User: The target is a DUF3937 domain-containing protein from Bacillaceae: MEKLSKVLFWGGIAYFVIIALTNLDSTFHLNATQYVPEGEDPDPLRITEVINDVVYPAYNALILIALSYITKCFSKEEA

The starting design is a 79-residue minibinder: SLYEEEKRYLIKDLIKQIILGIIEIALAYFLLKISGNPEIVILIIVAIHLITAIKQNIGQQKFKKKIAEKRNEKAKEKN

Here is the predicted structure of the unmutated complex.
Amino acid sequence: MEKLSKVLFWGGIAYFVIIALTNLDSTFHLNATQYVPEGEDPDPLRITEVINDVVYPAYNALILIALSYITKCFSKEEA
Amino acid sequence: SLYEEEKRYLIKDLIKQIILGIIEIALAYFLLKISGNPEIVILIIVAIHLITAIKQNIGQQKFKKKIAEKRNEKAKEKN
């Protein structure tokens, strides 16, 4: 149980990093490849889109970290 | 308008994830408390969480791409 708790904790961190970077890469790519009509400026990156790219994976990582903590609590109770 | 549609989708999805996360944590605590084999139980819960999280992220990425495509099509109509 203690090893599993550590795996879940670091799994949560890894999930956040991998998914957040993948989401941000997609956002930057879509912005860089946007069609811009002649005589107009490209749309800027939307800060709300960038924030959401990070917030959703952060939430899911926090759930994994919460499961890690619960697992650790049950490991201590059995000892 | 396109940005408003994106905001509404993300807000509704975030609310759904918070509710499901609370239920998931409560269920995890209860199942671990009554289980004779808590290691298997936590592995199943983590697997279900990860599958759900990945599906949610794929859906968000598909929606983001759809909005970018619609934006580009509308921009091309101005030419």
């Amino acid at each position: 149980m203690e090893k599993l708790s550590k795996v879940l904790f670091w799994g949560g961190i890894a999930y956040f990093v991998i998914i957040a970077l993948t989401n941000l890469d997609s956002t930057f790519h879509l912005n860089a490849t946007q069609y811009v009509p002649e005589g107009e400026d490209p749309d800027p990156l939307r800060i709300t889109e960038v924030i959401n790219d990070v917030v959703y994976p952060a939430y899911n990582a926090l759930i994994l970290i919460a499961l890690s903590y619960i697992t650790k609590c049950f490991s201590k109770e059995e000892a | 308008s396109l940005y408003e549609e994106e905001k509404r989708y993300l807000i509704k999805d975030l609310i759904k994830q918070i509710i499901l996360g609370i239920i998931e944590i409560a269920l995890a605590y209860f199942l671990l408390k009554i289980s004779g084999n808590p290691e298997i139980v936590i592995l199943i819960i983590v697997a279900i969480h990860l599958i759900t999280a990945i599906k949610q992220n794929i859906g968000q990425q598909k929606f983001k791409k759809k909005i970018a495509e619609k934006r580009n099509e509308k921009a091309k109509e101005k030419n």

Where does it sit?

Advisor: Its two helices lie along a largely helical site, running from a hydrophobic patch around target Leu67 and Phe74, past Tyr56 and Asn60, to a loop carrying Tyr35. All structures and binding changes here are computed predictions, not laboratory measurements.

User: Is the binder mutant Glu24Asn + Lys33Arg + Leu50Lys + Arg71Met favourable for binding?

Advisor: No, it is predicted to be unfavourable. Met71 loses arginine's salt bridge to target Asp43 and hydrogen bonds to Gln34 and Tyr35, while Lys50 gives up packing against target Tyr15. Either loss could matter.

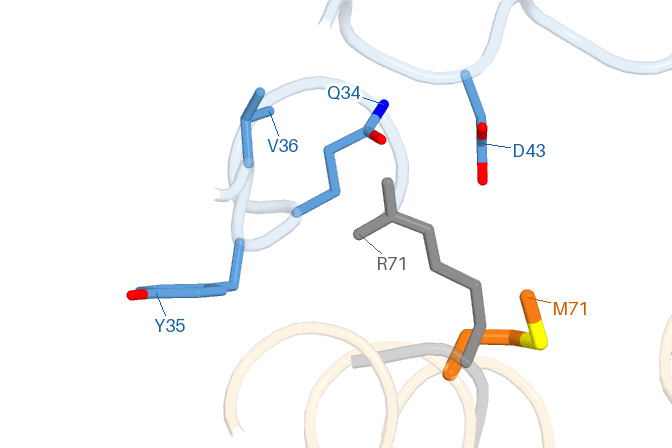
Arg71Met is shown near target Gln34, Tyr35 and Asp43, with the old side chain gray, the new orange and the target blue. Only one of the repeated predictions is pictured each time, with dashes for its possible hydrogen bonds; the text follows the consensus of the predictions, so the two can differ.

User: What does Ile22Gln do to the strength of the complex?

Advisor: It strengthens the modelled complex and becomes the running best. Isoleucine has no steady partner, whereas glutamine's amide hydrogen-bonds to target Tyr59. Binder Gln17 also gains a bond to target Asn60, though some other bonds go.

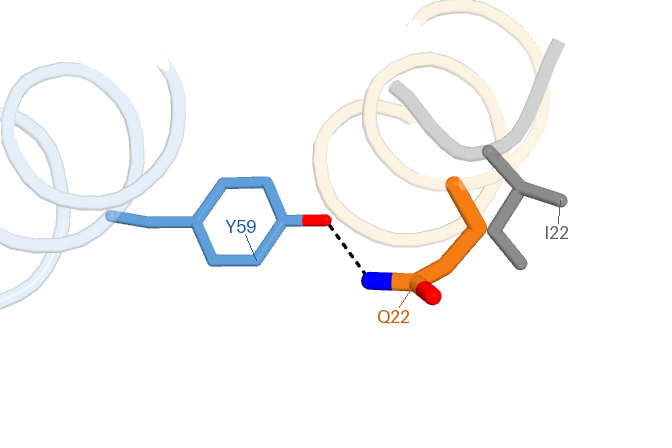
Ile22Gln is shown beside target Tyr59.

User: With Lys64Arg + Lys65Gly + Ala75Pro + Asn79Gln, does the binder hold on any differently?

Advisor: Yes, its predicted hold is far weaker. Arg64 keeps the salt bridge to target Asp53, but Gly65 loses packing on target Leu30 and Gln79 a bond to target Tyr35. Glycine and proline may also destabilize the second helix.

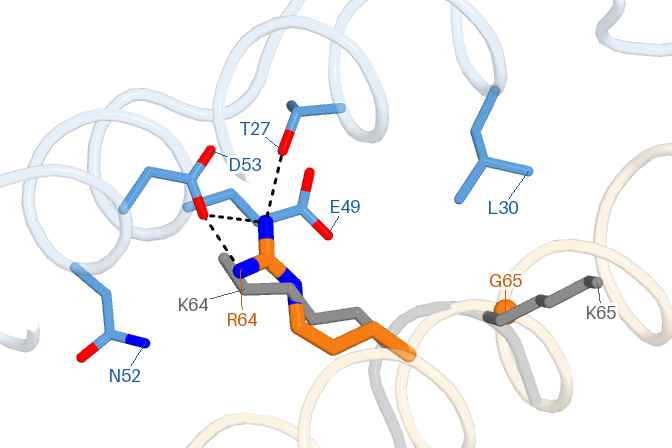
Lys64Arg + Lys65Gly is shown with target Thr27, Leu30, Glu49 and Asp53.

User: Is Lys76Phe an upgrade?

Advisor: No, it is a predicted sidegrade and is not kept. Both side chains rest against target Tyr35, so a ring apparently adds little over lysine's hydrocarbon stem.

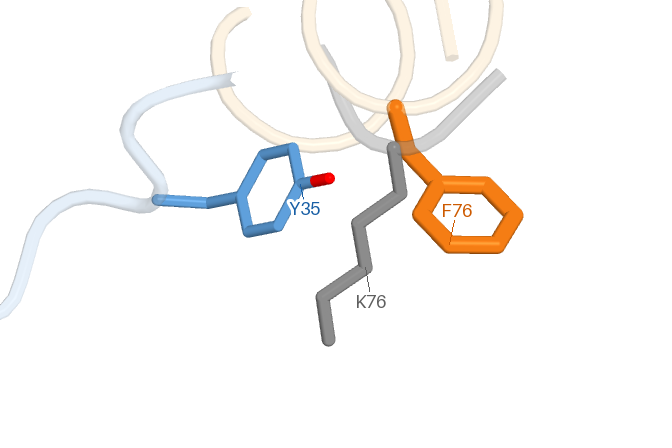
Lys76Phe is shown beside target Tyr35.

User: If Tyr3Phe + Leu50Tyr + Ala68Val + Lys76Leu were the only difference from the running best, would binding remain the same?

Advisor: Yes, about the same is expected, so the running best stays. Tyr50 adds packing on target Tyr15 and a bond to the target's Gly11 backbone, while Phe3, lacking a hydroxyl, loses bonds to target Asp43 and Arg46. These may cancel.

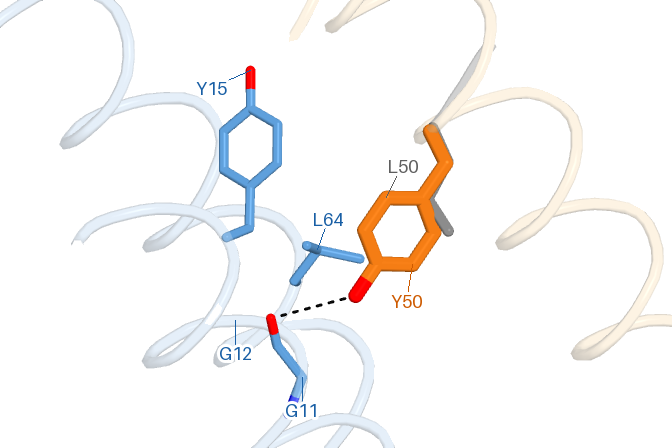
Leu50Tyr is shown with target Gly11, Tyr15 and Leu64.

User: Does Ile25Phe make the binder less sticky?

Advisor: Yes, less sticky in the prediction. Isoleucine nestles among target Ile63, Ala66, Leu67 and Ile70, and phenylalanine loses the Leu67 contact. Both are hydrophobic, so shape probably matters here.

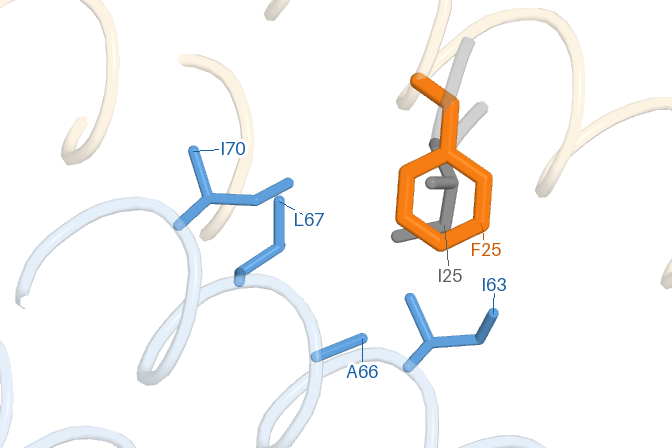
Ile25Phe is shown among target Ile63, Ala66, Leu67 and Ile70.

User: Is Glu39Ser + His49Phe + Ile54His + Lys65Glu a favourable change?

Advisor: No, it is computed to be unfavourable. Phe49 preserves histidine's packing but cannot make its hydrogen bond to the target's Asn60 backbone. The shorter Ser39 only grazes target Met1, which may contribute too.

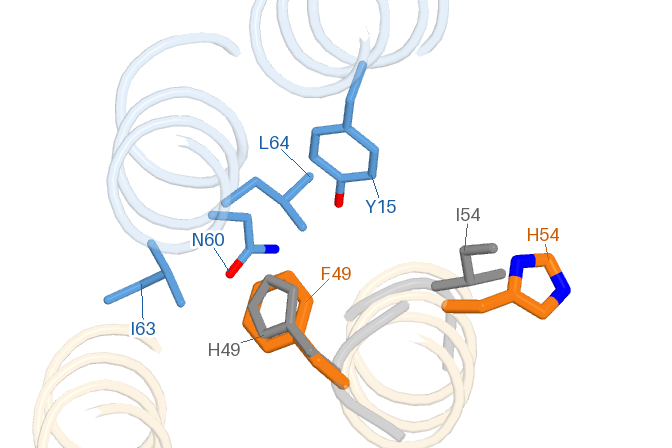
His49Phe + Ile54His is shown with target Tyr15, Asn60, Ile63 and Leu64.

User: How does Glu6Tyr affect the strength of the complex?

Advisor: It raises the predicted strength and joins Ile22Gln in the running best. Glutamate pairs with target Arg46 but sits close to the negative target Glu49. Tyrosine gives up the salt bridge and still packs against Glu49, plausibly relieving repulsion.

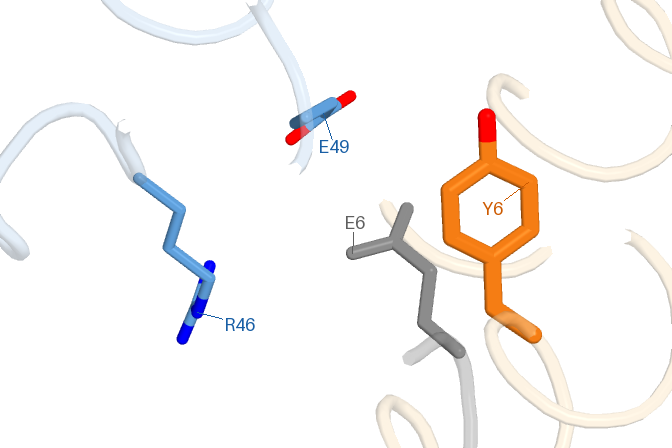
Glu6Tyr is shown with target Arg46 and Glu49.

User: If we swap in Ala53Arg, does the binder's hold change?

Advisor: Yes, it loses much of its modelled hold. Arginine keeps alanine's contact with target Asn60 and even adds a hydrogen bond, but binder Gln60 and Ala28 lose their packing. The bulky side chain may crowd the interface.

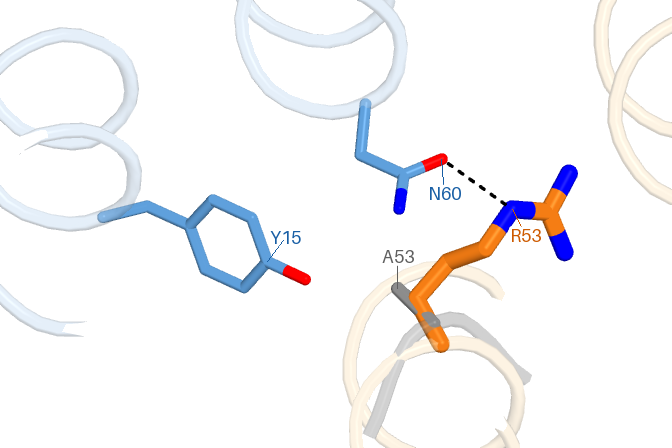
Ala53Arg is shown with target Tyr15 and Asn60.

User: Is Lys33Ala an upgrade?

Advisor: No, a predicted downgrade. Lysine only brushes target Phe74 and alanine has no lasting contact, so the contacts do little to explain this.

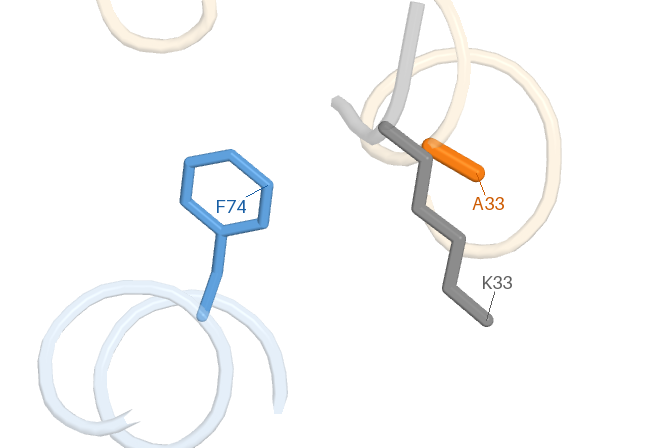
Lys33Ala is shown near target Phe74.

User: Would binding stay the same with Tyr29Val + Leu32Glu + Val46Ile + Ala68Ser?

Advisor: No, it is expected to fall sharply. Glu32 trades leucine's packing on target Phe74 for a negative charge near target Glu77. That is a likely cause, though not isolated, since Ile46 and Ser68 keep their positions' contacts and Ile46 adds target Leu4.

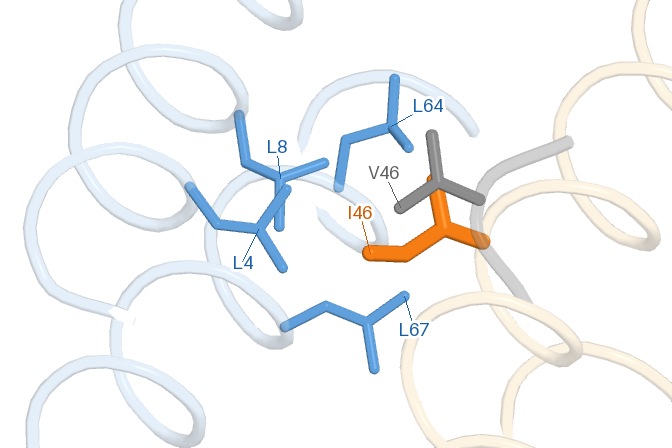
Val46Ile is shown with target Leu4, Leu8, Leu64 and Leu67.

User: Is the binder less sticky with Tyr6Phe + Gln17Arg + Gln61Val + Asn72Lys?

Advisor: Yes, it is predicted to be far less sticky. Val61 cannot make glutamine's hydrogen bonds to target Asn23 and Ser26, and Lys72 loses asparagine's grip on target Tyr35. Arg17 gains a bond to target Asn60, apparently too little to compensate.

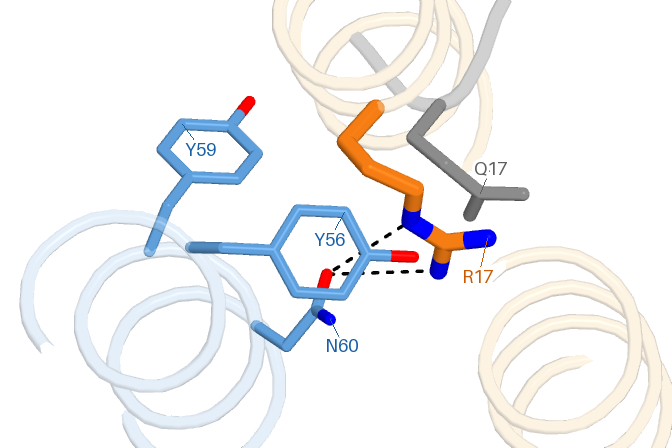
Gln17Arg is shown with target Tyr56, Tyr59 and Asn60.

User: Does Lys65Tyr favour binding?

Advisor: It is neutral in the prediction and is not carried forward. Lysine skims target Leu30, while tyrosine lies against both Leu30 and Ser26. Extra contact here brings no evident benefit.

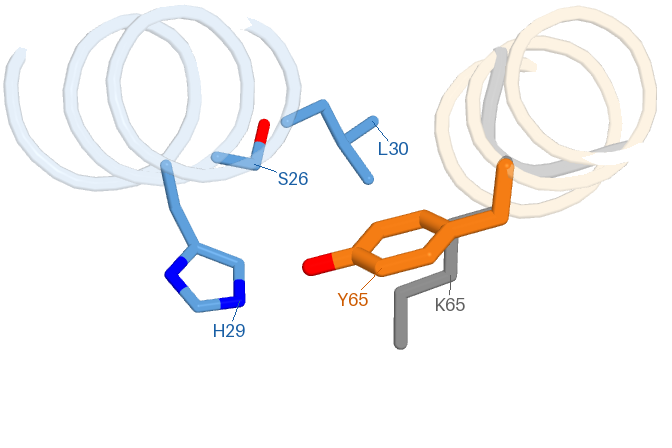
Lys65Tyr is shown with target Ser26 and Leu30.

User: What does Tyr3Glu + His49Leu + Lys64Tyr + Asn79Tyr do to the complex?

Advisor: It greatly weakens the modelled complex. Tyr64 loses lysine's salt bridge to target Asp53 and bonds to Asn23 and Thr27. Leu49 lets go of target Asn60, and Tyr79 of target Tyr35. Together these probably outweigh Glu3's new salt bridge to target Arg46.

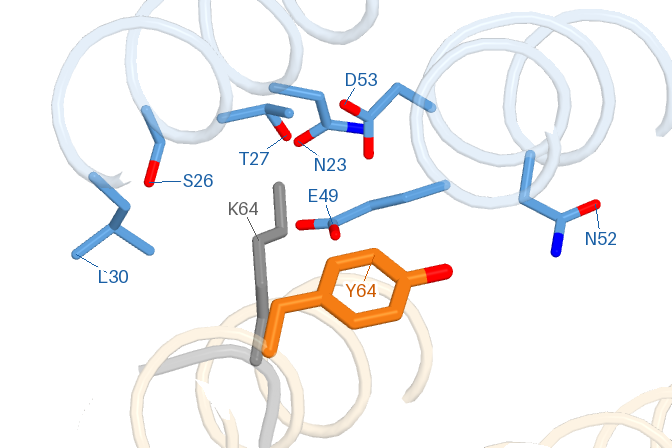
Lys64Tyr is shown with target Asn23, Thr27, Glu49 and Asp53.

User: Does the binder hold on differently with Asn72His?

Advisor: Yes, its computed hold drops steeply. Asparagine packs against target Tyr35 and hydrogen-bonds to its backbone, whereas histidine hardly touches it. Binder Arg71 loses its own bond to that backbone, suggesting that the small amide helps seat both residues on the loop.

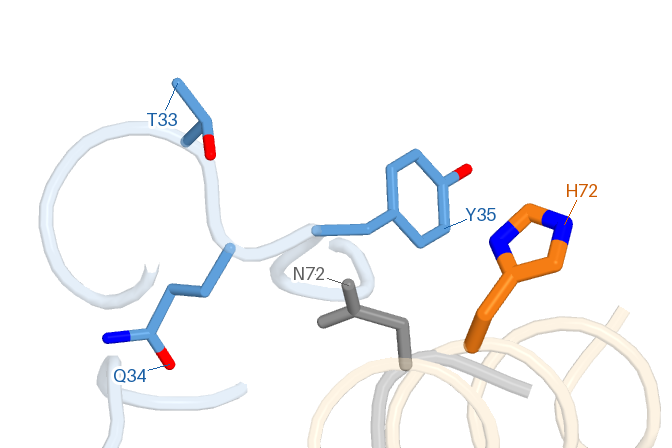
Asn72His is shown with target Gln34 and Tyr35.

User: Is Tyr3Phe + Gln17Met + Ala28Lys + Asn72Gln an upgrade?

Advisor: No, a large predicted downgrade. The mutant cannot be placed reliably on the target, so its contacts are unknown. Beforehand, binder Gln17, Ala28 and Asn72 meet target Tyr59, Ile70 and Tyr35 respectively, and disturbing any of these could contribute.

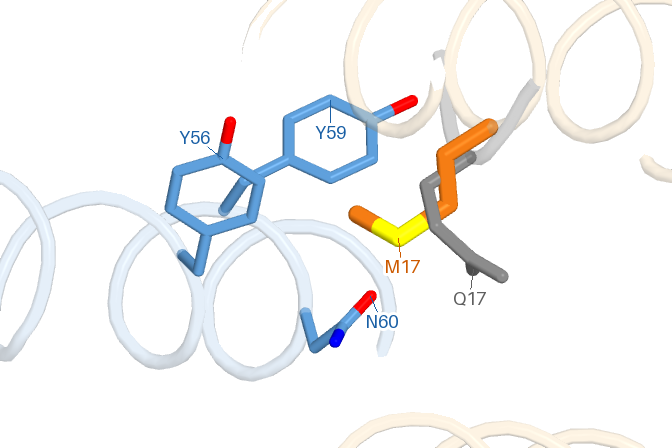
Gln17Met, laid onto the earlier design's pose, is shown with target Tyr56, Tyr59 and Asn60.

User: Would Leu14Arg + Ile42Gln + Leu43Tyr + Lys76Leu leave binding unchanged?

Advisor: No, predicted binding decreases. Arg14 exchanges packing on target Tyr56 for a bond to target Asn52, and Gln42 adds bonds to target Thr71 and the Leu67 backbone. These may not repay the cost of taking polar groups out of water.

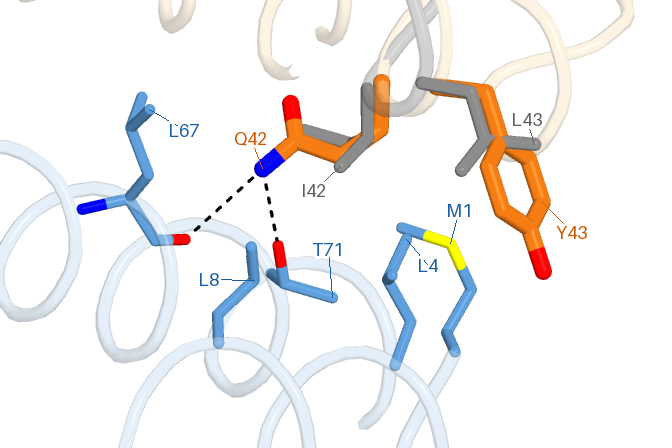
Ile42Gln + Leu43Tyr is shown with target Leu4, Leu67 and Thr71.

User: Does Leu10Tyr + Ile11Leu + Tyr29Phe + Val46Thr make the binder less sticky?

Advisor: No, it is predicted to be stickier and becomes the running best. Tyr10 keeps leucine's contact with target Asn52 and adds packing and a backbone hydrogen bond with Tyr56, which binder Leu11 now grazes. Phe29 settles against target Ile70, and Thr46 still meets target Leu8. Better aromatic packing is plausible, but no single edit can take the credit.

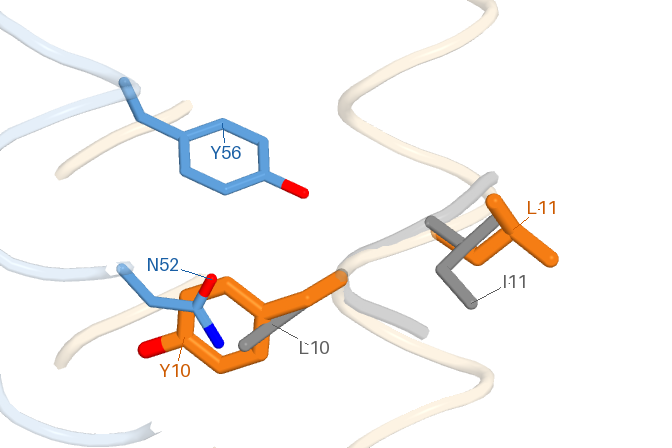
Leu10Tyr + Ile11Leu is shown with target Asn52 and Tyr56.

User: Is Pro38Asn favourable for binding?

Advisor: It is predicted to be neither favourable nor harmful, so proline stays. Asparagine loses the packing on target Met1 and Phe74, but binder Phe29 and Asn37 pick up Phe74, perhaps compensating.

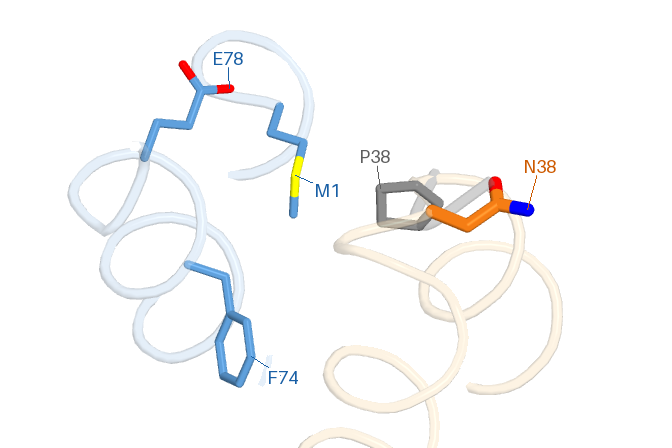
Pro38Asn is shown with target Met1 and Phe74.

User: Which design is best overall?

Advisor: It carries Glu6Tyr + Leu10Tyr + Ile11Leu + Ile22Gln + Tyr29Phe + Val46Thr and is predicted to bind far better than the start. Its interface is confidently modelled, although binder Gln22 no longer shows a steady bond to target Tyr59.

Its sequence is: SLYEEYKRYYLKDLIKQIILGQIEIALAFFLLKISGNPEIVILIITAIHLITAIKQNIGQQKFKKKIAEKRNEKAKEKN

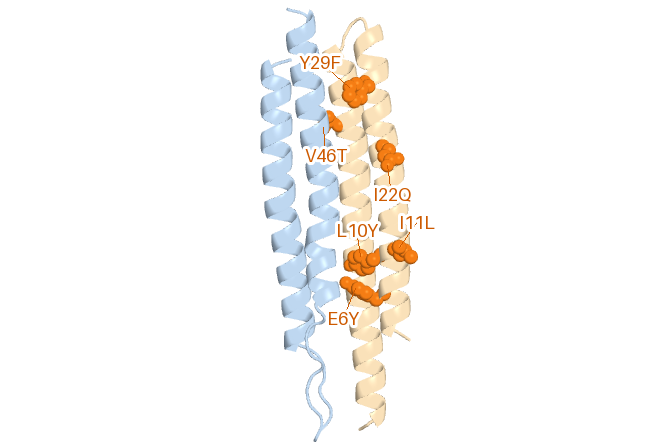
The whole final complex is shown with the target pale blue, the binder pale orange and the side chains that differ from the start as orange spheres.

User: What does this target want from a binder?

Advisor: On the binder's first helix, the predictions favour tyrosine over glutamate at position 6, beside target Glu49, and glutamine over isoleucine at 22. Binder Tyr10 and Gln17 cover the region around target Tyr56, while binder Ile25, Phe29 and Leu32 supply nonpolar surface for the hydrophobic patch.

On the second helix, they favour a small alanine at 53, facing target Asn60, and asparagine at 72, against target Tyr35. They also appear to favour hydrogen bonding from binder His49 and Gln61, and positive charges at 64 and 71 for target Asp53 and Asp43, though that evidence comes from combined edits.

They disfavour phenylalanine at 25, alanine at 33, arginine at 53, histidine at 72 and, less certainly, an acid at 32 or helix breakers at 65 and 75. Above all, they favour side chains that fit their site, since an added hydrogen bond or contact often brings no predicted gain.